# Refining a minibinder against a Stage 0 sporulation protein A homolog

The target is a Stage 0 sporulation protein A homolog from Bacillota.

Target sequence: MLQIAICDDDRLHLKHTRKLSEGILDGHSPVFSEFSGANELLFKMEATAYVPDIALLDIQMPGINGIELAGEINRIAPECKIVFISSYIFYAPEVYDTEHIYFVLKSQIDERLPLALSKAVASIAKPKCFMSVKSGASVTRLPAESVMYLERVLHKTRVVTGAGSFMTTQSPAELLSGIGDDNAFIHCHQSYWVNVRNVATMETNGFKLASGALVPISRAQKVNAKEAFFRMLAEKK

Starting binder: SSAEKKEKIEKAYEEYRTAMKQFFKALQSAHKELKENPGANKEELKKEVLKELKALGKHQKRYRKARKQ

Structure prediction before any mutation:
Amino acid sequence: MLQIAICDDDRLHLKHTRKLSEGILDGHSPVFSEFSGANELLFKMEATAYVPDIALLDIQMPGINGIELAGEINRIAPECKIVFISSYIFYAPEVYDTEHIYFVLKSQIDERLPLALSKAVASIAKPKCFMSVKSGASVTRLPAESVMYLERVLHKTRVVTGAGSFMTTQSPAELLSGIGDDNAFIHCHQSYWVNVRNVATMETNGFKLASGALVPISRAQKVNAKEAFFRMLAEKK
Amino acid sequence: SSAEKKEKIEKAYEEYRTAMKQFFKALQSAHKELKENPGANKEELKKEVLKELKALGKHQKRYRKARKQ
């Protein structure tokens, strides 16, 4: 069961947030605990060993504000995901979408909370993964998300990142086995495995990446590639 | 040693706490400026807030690493 804490001193906002979250998290068996202030939540965590998986925190609260509260929660429960709900105007997905911290504008809560909770839930189930790439005598550990695609070149594999590429004798299967079965790479062509999270546009015969690179899609893989790309687009929205 | 680990964790937490305060101040300051000054440069204020948010994330990672050793 997924433990959700909601902390907001405004009862109407708190109830609205809970109702939205109940609908969004229906498939995850959520258990909600509601708090009107930071001290109430912190007391429950310390006195009862309560550990939320996700904490939905209003930033502007009297006494201990939501940002200070998030710090105390992380001191007690370092793996708890924090979703700030804010009246402040700024939203920058790349920056606010850091590991364990998510940011939702109060005025856009209906549109944005589904995305933030989806990312928070996904982050609970996923350890960080690194791809270990052996190149000659060197071994490089790359964050799996930084790898744009793999290309099979004769008996070697080219590992392509935004910062450059690496050549290895490891197979694509060996490289991908080290980062888990539920990764974002798809075998879209006989010689190519693309990280669908790096795809900007799906064209008739290939994926165009944000870098401008074109990764081909074979006829045999077109249905699977299309499904994977549209699934990724749905998760982004 | 145990005493050295404890001191590192506490120092990392205090740096994280400081980053939390700086981020909150940046948010408050930017919000106030936008409310009070219709001609405020939104992109510049956004850059200031984002800089502090990046710092917060960095110190959170250091703190979590210090706890895990």
């Amino acid at each position: 069961m997924l433990q959700i804490a909601i902390c907001d001193d405004d009862r109407l906002h708190l109830k609205h947030t809970r109702k939205l979250s109940e609908g969004i998290l229906d498939g995850h068996s959520p258990v909600f605990s509601e708090f009107s202030g930071a001290n109430e939540l912190l007391f429950k965590m310390e006195a009862t060993a309560y550990v939320p998986d996700i904490a939905l925190l209003d930033i502007q609260m009297p006494g201990i504000n939501g940002i200070e509260l998030a710090g105390e929660i992380n001191r007690i429960a370092p793996e708890c995901k924090i979703v700030f709900i804010s009246s402040y105007i700024f939203y920058a997905p790349e920056v606010y979408d850091t590991e364990h911290i998510y940011f939702v504008l109060k005025s856009q809560i209906d549109e944005r909370l589904p995305l933030a909770l989806s990312k928070a839930v996904a982050s609970i189930a996923k350890p960080k993964c690194f791809m270990s790439v052996k190149s000659g005598a060197s071994v490089t550990r790359l964050p799996a998300e930084s790898v744009m695609y793999l290309e099979r070149v004769l008996h070697k594999t080219r590992v392509v990142t935004g910062a450059g590429s690496f050549m290895t004798t490891q197979s694509p299967a060996e490289l991908l086995s080290g980062i888990g079965d539920d990764n974002a790479f798809i075998h879209c062509h006989q010689s190519y495995w693309v990280n669908v999270r790096n795809v900007a546009t799906m064209e008739t015969n290939g994926f165009k990446l944000a870098s401008g690179a074109l990764v081909p899609i074979s006829r045999a893989q077109k249905v699977n590639a299309k499904e994977a790309f549209f699934r990724m687009l749905a998760e982004k929205k | 040693s145990s005493a050295e680990k404890k001191e590192k964790i506490e120092k990392a937490y205090e740096e994280y706490r400081t980053a939390m305060k700086q981020f909150f101040k940046a948010l408050q300051s930017a919000h106030k400026e936008l409310k009070e000054n219709p001609g405020a440069n939104k992109e510049e204020l956004k850059k200031e807030v984002l800089k502090e948010l990046k710092a917060l994330g960095k110190h959170q990672k250091r703190y979590r690493k210090a706890r895990k050793q």

All structures and outcomes described here are computed predictions of the interface, not measurements.

## 1. A30I and L50I

Together, A30I and L50I are predicted to leave binding about level with the starting binder, which remains the reference. On binder helix 1, A30 rests against target F90, whereas I30 meets target Y96. On helix 2, L50 touches target A92, V95 and Y96, whereas I50 meets target P93. The binder also docks differently, so these new partners may reflect the overall shift as much as side-chain shape.

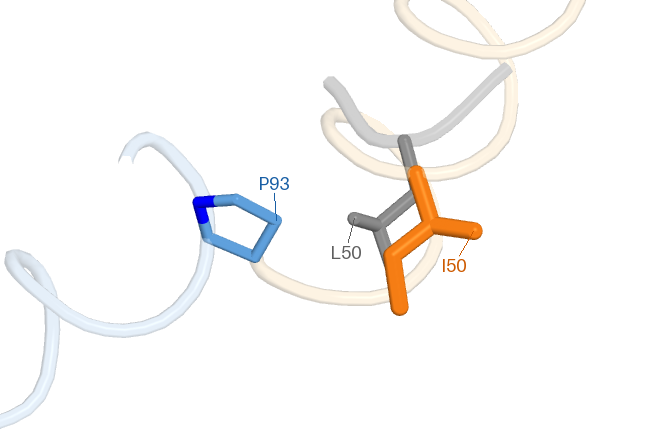
L50I near target P93, with the old binder overlaid on the new pose, the old side chain gray, the new one orange and the target blue. Only one of the repeated predictions is pictured each time, with dashes for its possible hydrogen bonds; some don't hold up in repeat predictions, and the text doesn't count them.

## 2. Y13A

Y13A is expected to hurt, and the reference stays. In helix 1, Y13 lies against target G71 and R75 and hydrogen-bonds to target E72. With alanine, the binder cannot be placed reliably. Losing both the ring and its hydroxyl probably removes an anchor on this target helix.

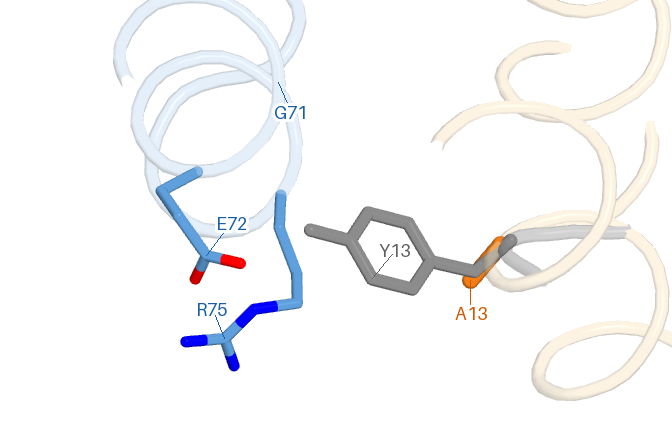
Y13A overlaid on the earlier pose, beside target G71, E72 and R75.

## 3. K54E

The replacement K54E is predicted to be harmless, but brings no gain and is dropped. Neither side chain at this helix 2 position holds a lasting contact with the target, which may be why reversing the charge matters little. Elsewhere, binder K68 loses its salt bridge to target E79 at no evident cost.

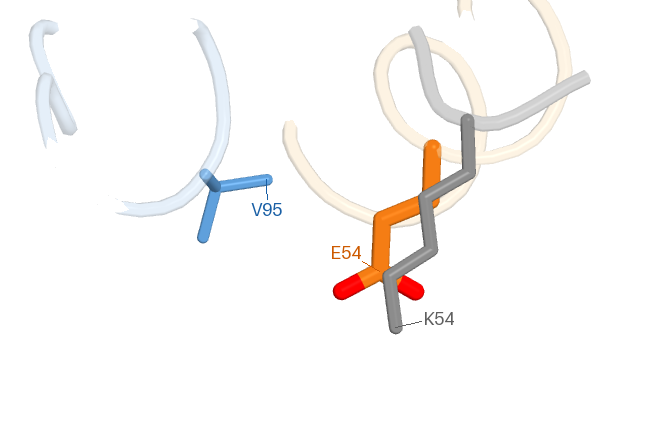
K54E, shown with target V95.

## 4. Y16N and F24L

With Y16N and F24L, both in helix 1, the modelled interaction is about as strong as before, and neither is kept. Y16 hydrogen-bonds to target N74, which the shorter asparagine only grazes. F24 covers target I59, N65 and I67, while leucine retains just I67. A new contact between binder Y63 and target N74 may partly offset these losses.

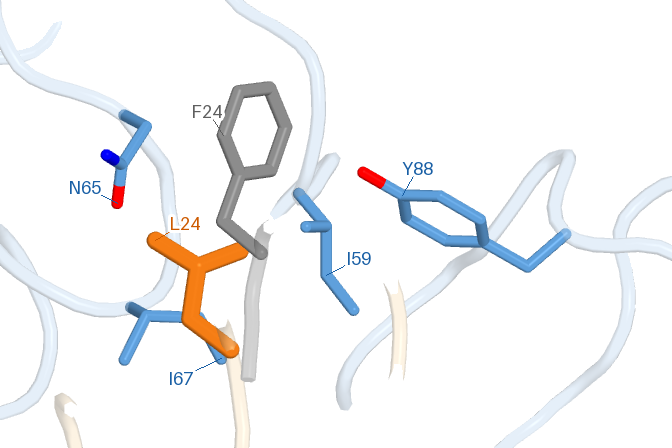
F24L among target I59, N65, I67 and Y88.

## 5. L53F

L53F is predicted to boost binding, and this design becomes the reference. From helix 2, leucine reaches only target Y96. Phenylalanine keeps that contact and extends to target I101, Y102 and F103, suggesting that its broad ring better fills a hydrophobic patch along the target's strand. Meanwhile, binder R64 gains contact with target P78, and binder F24 parts from target N65.

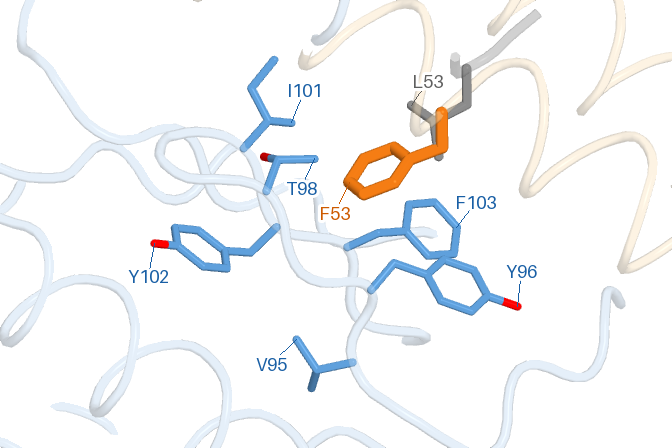
L53F with target V95, Y96, T98, I101, Y102 and F103.

## 6. K68R

K68R is expected to make little difference and is not adopted. At the end of helix 2, the reference's lysine only brushes target E79, as does arginine. Exchanging one positive side chain for another seems to offer little at so loose a contact.

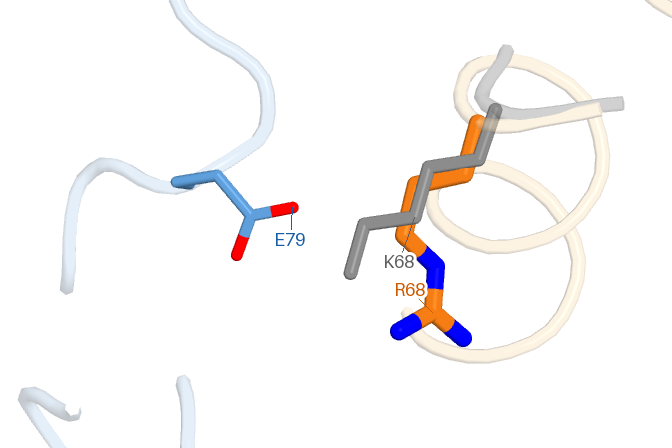
K68R near target E79.

## 7. F24W, K42E and Q60R

Combining F24W, K42E and Q60R makes the modelled interaction stronger, and all three enter the reference. In helix 1, W24 retains phenylalanine's contacts with target I59, I67 and Y88 and adds target N65. In helix 2, K42 has no stable partner, and E42 merely skims target Y91.

Further along, R60 preserves glutamine's hydrogen bond to target N74 and contact with I101, though not with H100. It adds hydrogen bonds to the target backbone at P78, C80 and E99. Arginine's reach and multiple donors suit backbone carbonyls, perhaps outweighing repulsion from nearby target K81. Both W24 and R60 are plausible contributors, but their effects cannot be separated.

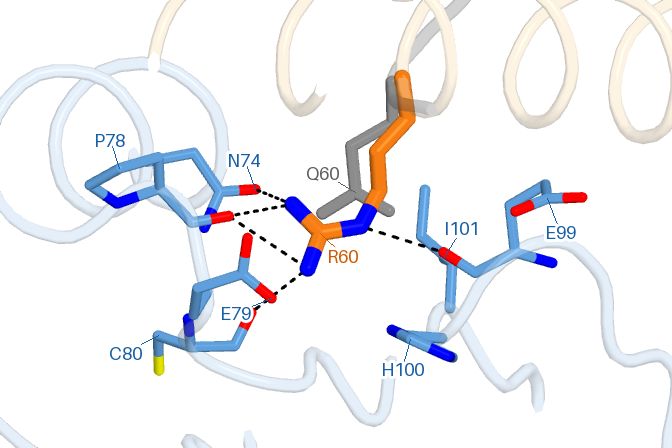
Q60R with target N74, P78, E79, C80, E99, H100 and I101.

## 8. E42Y, V49F and L50A

E42Y, V49F and L50A are predicted to diminish binding sharply, so the reference stands. In its helix 2, E42 skims target Y91, V49 sits against target F90, and L50 meets target Y96. The new design has no dependable docked arrangement. Two added rings might crowd the target loop, but no single replacement can be blamed.

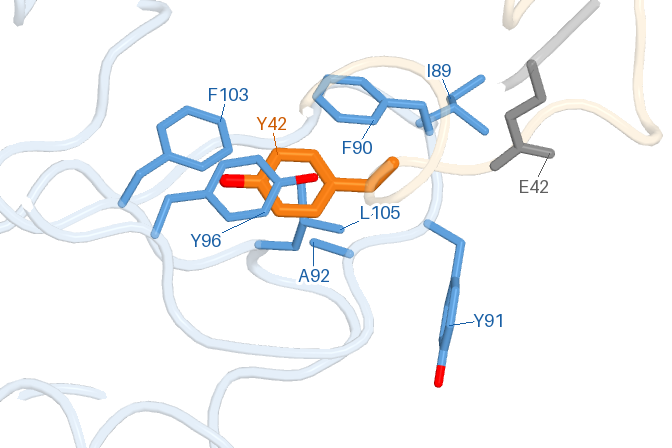
E42Y overlaid on the earlier pose, with target residues including I89, F90, Y91 and Y96.

## 9. Y13W

Y13W is predicted to be harmful here and is set aside. Tryptophan still lies against target G71 and R75, but lacks tyrosine's hydrogen bonds to target E72 and the G71 backbone. Along helix 1, binder Y16, M20 and Q28 also lose contacts. A new salt bridge from binder K61 to target E99 apparently does not make up the difference.

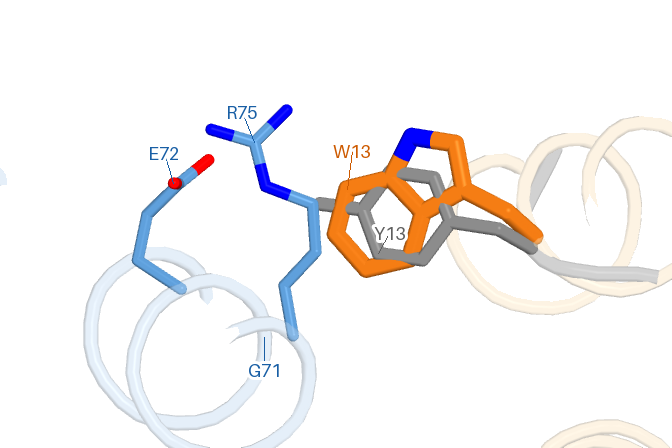
Y13W beside target G71, E72 and R75, with the old binder overlaid on the new pose.

## 10. H31Y, L50K and L56M

The set H31Y, L50K and L56M is expected to hurt badly and is discarded. In the reference, H31 of helix 1 touches target Y88 and I89, while L50 and L56 of helix 2 touch target Y96 and I101, respectively. The altered binder's placement is too uncertain to read contacts from. Extra bulk or charge against these largely hydrophobic surfaces could be responsible.

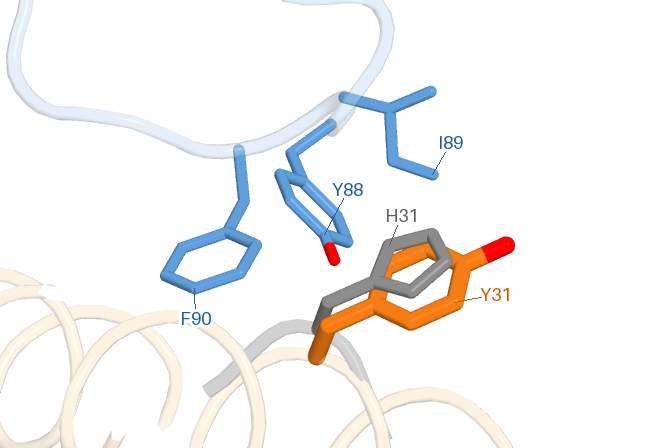
H31Y with target Y88, I89 and F90.

## 11. Y16M, E42L and L56F

With Y16M, E42L and L56F, the modelled interaction gets much weaker, and none is retained. M16 still touches target N74, but loses tyrosine's hydrogen bond to it and the contact with target I101. L42 settles against target F90, and F56 adds target F84 to leucine's contact with I101. Binder Y13 and M20 also lose their hold on target G71 and A70, respectively. A loosened helix 1 may therefore outweigh the new hydrophobic contacts on helix 2.

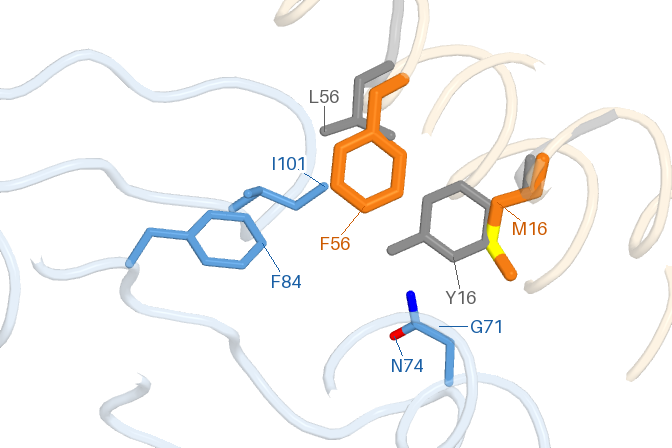
Y16M and L56F with target G71, N74, F84 and I101.

## 12. L50A and K61S

The pair L50A and K61S is predicted to be helpful, giving a new reference. Both shorten helix 2 side chains. Position 50 trades target Y96 for P93, and position 61 leaves target E99 for a glancing contact with H100. Binder R60 and R64 gain packing against target H100 and E79, respectively, although other contacts disappear. Smaller residues may let the helix seat more comfortably. L50A also appears in design 8, so a combination's outcome need not apply to each member.

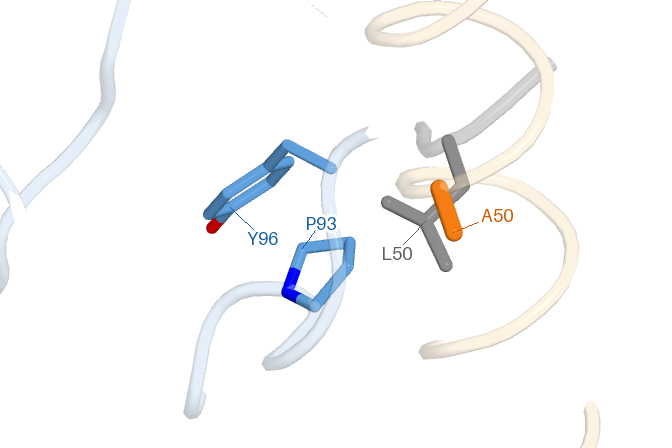
L50A near target P93 and Y96.

## 13. S61E and R64L

S61E and R64L are predicted to be very harmful, leaving the reference unchanged. Late in helix 2, R64 forms a salt bridge with target E79. Leucine touches target P78 and H100 but cannot pair with a charge. E61, unlike serine, brushes target D97, T98 and E99, bringing a negative charge near two acidic residues. Either replacement could spoil the electrostatic match.

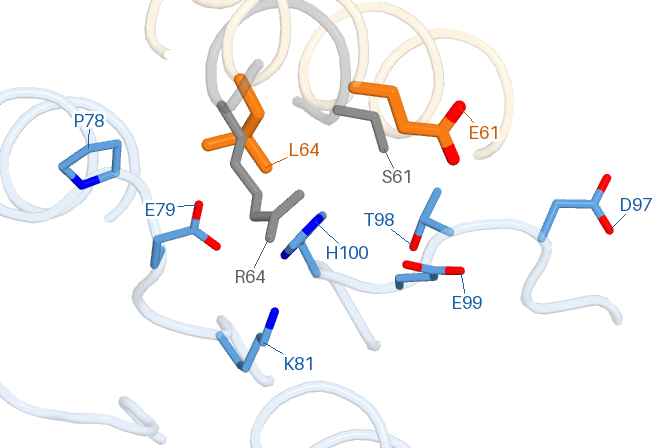
R64L and S61E with target P78, E79, K81, D97, T98, E99 and H100.

## 14. K8R, Y13W and P38G

Together, K8R, Y13W and P38G are expected to help, and all are carried forward. Position 8 in helix 1 and position 38 in the loop have no persistent target contact before or after. W13 keeps the packing against target G71 and R75 but loses the hydrogen bond to the G71 backbone. Elsewhere, binder L27 reaches target I89, binder F53 reaches target F84, and binder H31 hydrogen-bonds to the backbone of target Y88.

Unlike in design 9, the outgoing tyrosine has no bond to target E72, so replacing it may cost less. The accompanying replacements could also act indirectly.

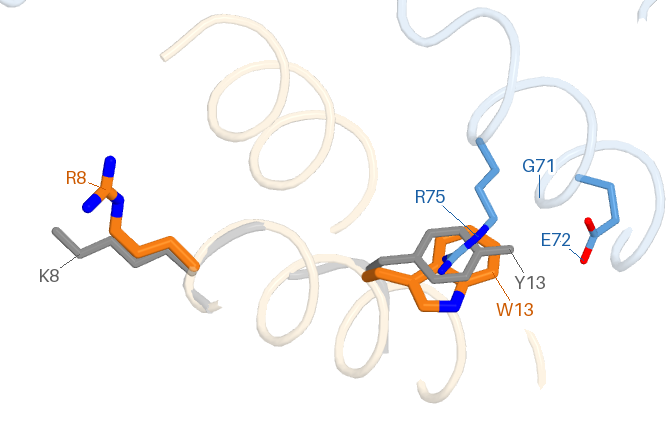
Y13W and K8R with target G71, E72 and R75, the old binder overlaid on the new pose.

## 15. M20Q

M20Q is predicted to boost binding and joins the reference. In helix 1, methionine touches target I67 and G71, while glutamine touches only I67, so the local contacts do not explain the gain. It may come from adjustments elsewhere: binder Y16 meets target G71, binder W24 meets target N65, and binder L45 forms a backbone hydrogen bond with target Y91.

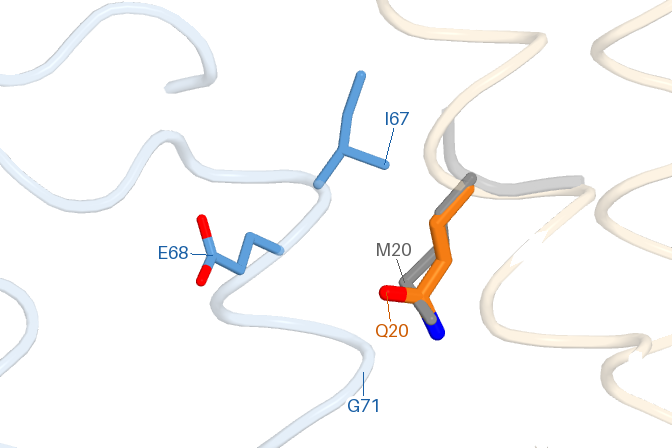
M20Q beside target I67, E68 and G71.

## The resulting binder

Design 15 is the best overall, with a confidently modelled interface and far better predicted binding than the start. It carries K8R, Y13W, M20Q, F24W, P38G, K42E, L50A, L53F, Q60R and K61S.

Final binder: SSAEKKERIEKAWEEYRTAQKQFWKALQSAHKELKENGGANEEELKKEVAKEFKALGKHRSRYRKARKQ

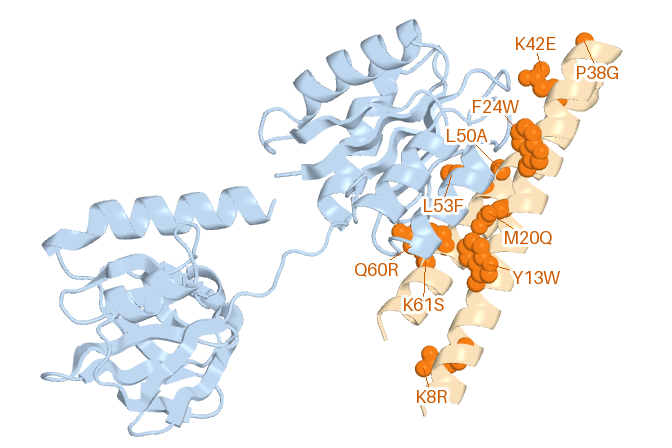
The whole final complex, with the target pale blue, the binder pale orange and side chains that differ from the start as orange spheres.

## What this target wants from a binder

The predictions favor an aromatic center. Binder F53, against target F84, P93 and I101 through F103, has the clearest support because it helps as a lone replacement. Binder F23, W24, L27 and L56 extend that hydrophobic surface, while H31, L34 and V49 hold the target loop from Y88 to P93.

Along the target helix from I67 to R75, the models favor glutamine at binder position 20 and a ring at 13, where the choice of tyrosine or tryptophan depends on context. A hydrogen-bonding side chain at 16 appears to suit target N74. Toward the target's P78 to C80 loop, they favor binder arginines: R60 and R67 for backbone hydrogen bonds, and R64 for the salt bridge to target E79. Small residues at binder positions 50 and 61 are favored as a pair.

The predictions argue against alanine at binder position 13, and against adding an acid at 61 while removing R64. They also disfavor the combinations that put larger rings at 31, 42, 49 or 56, although none of those replacements is tested alone.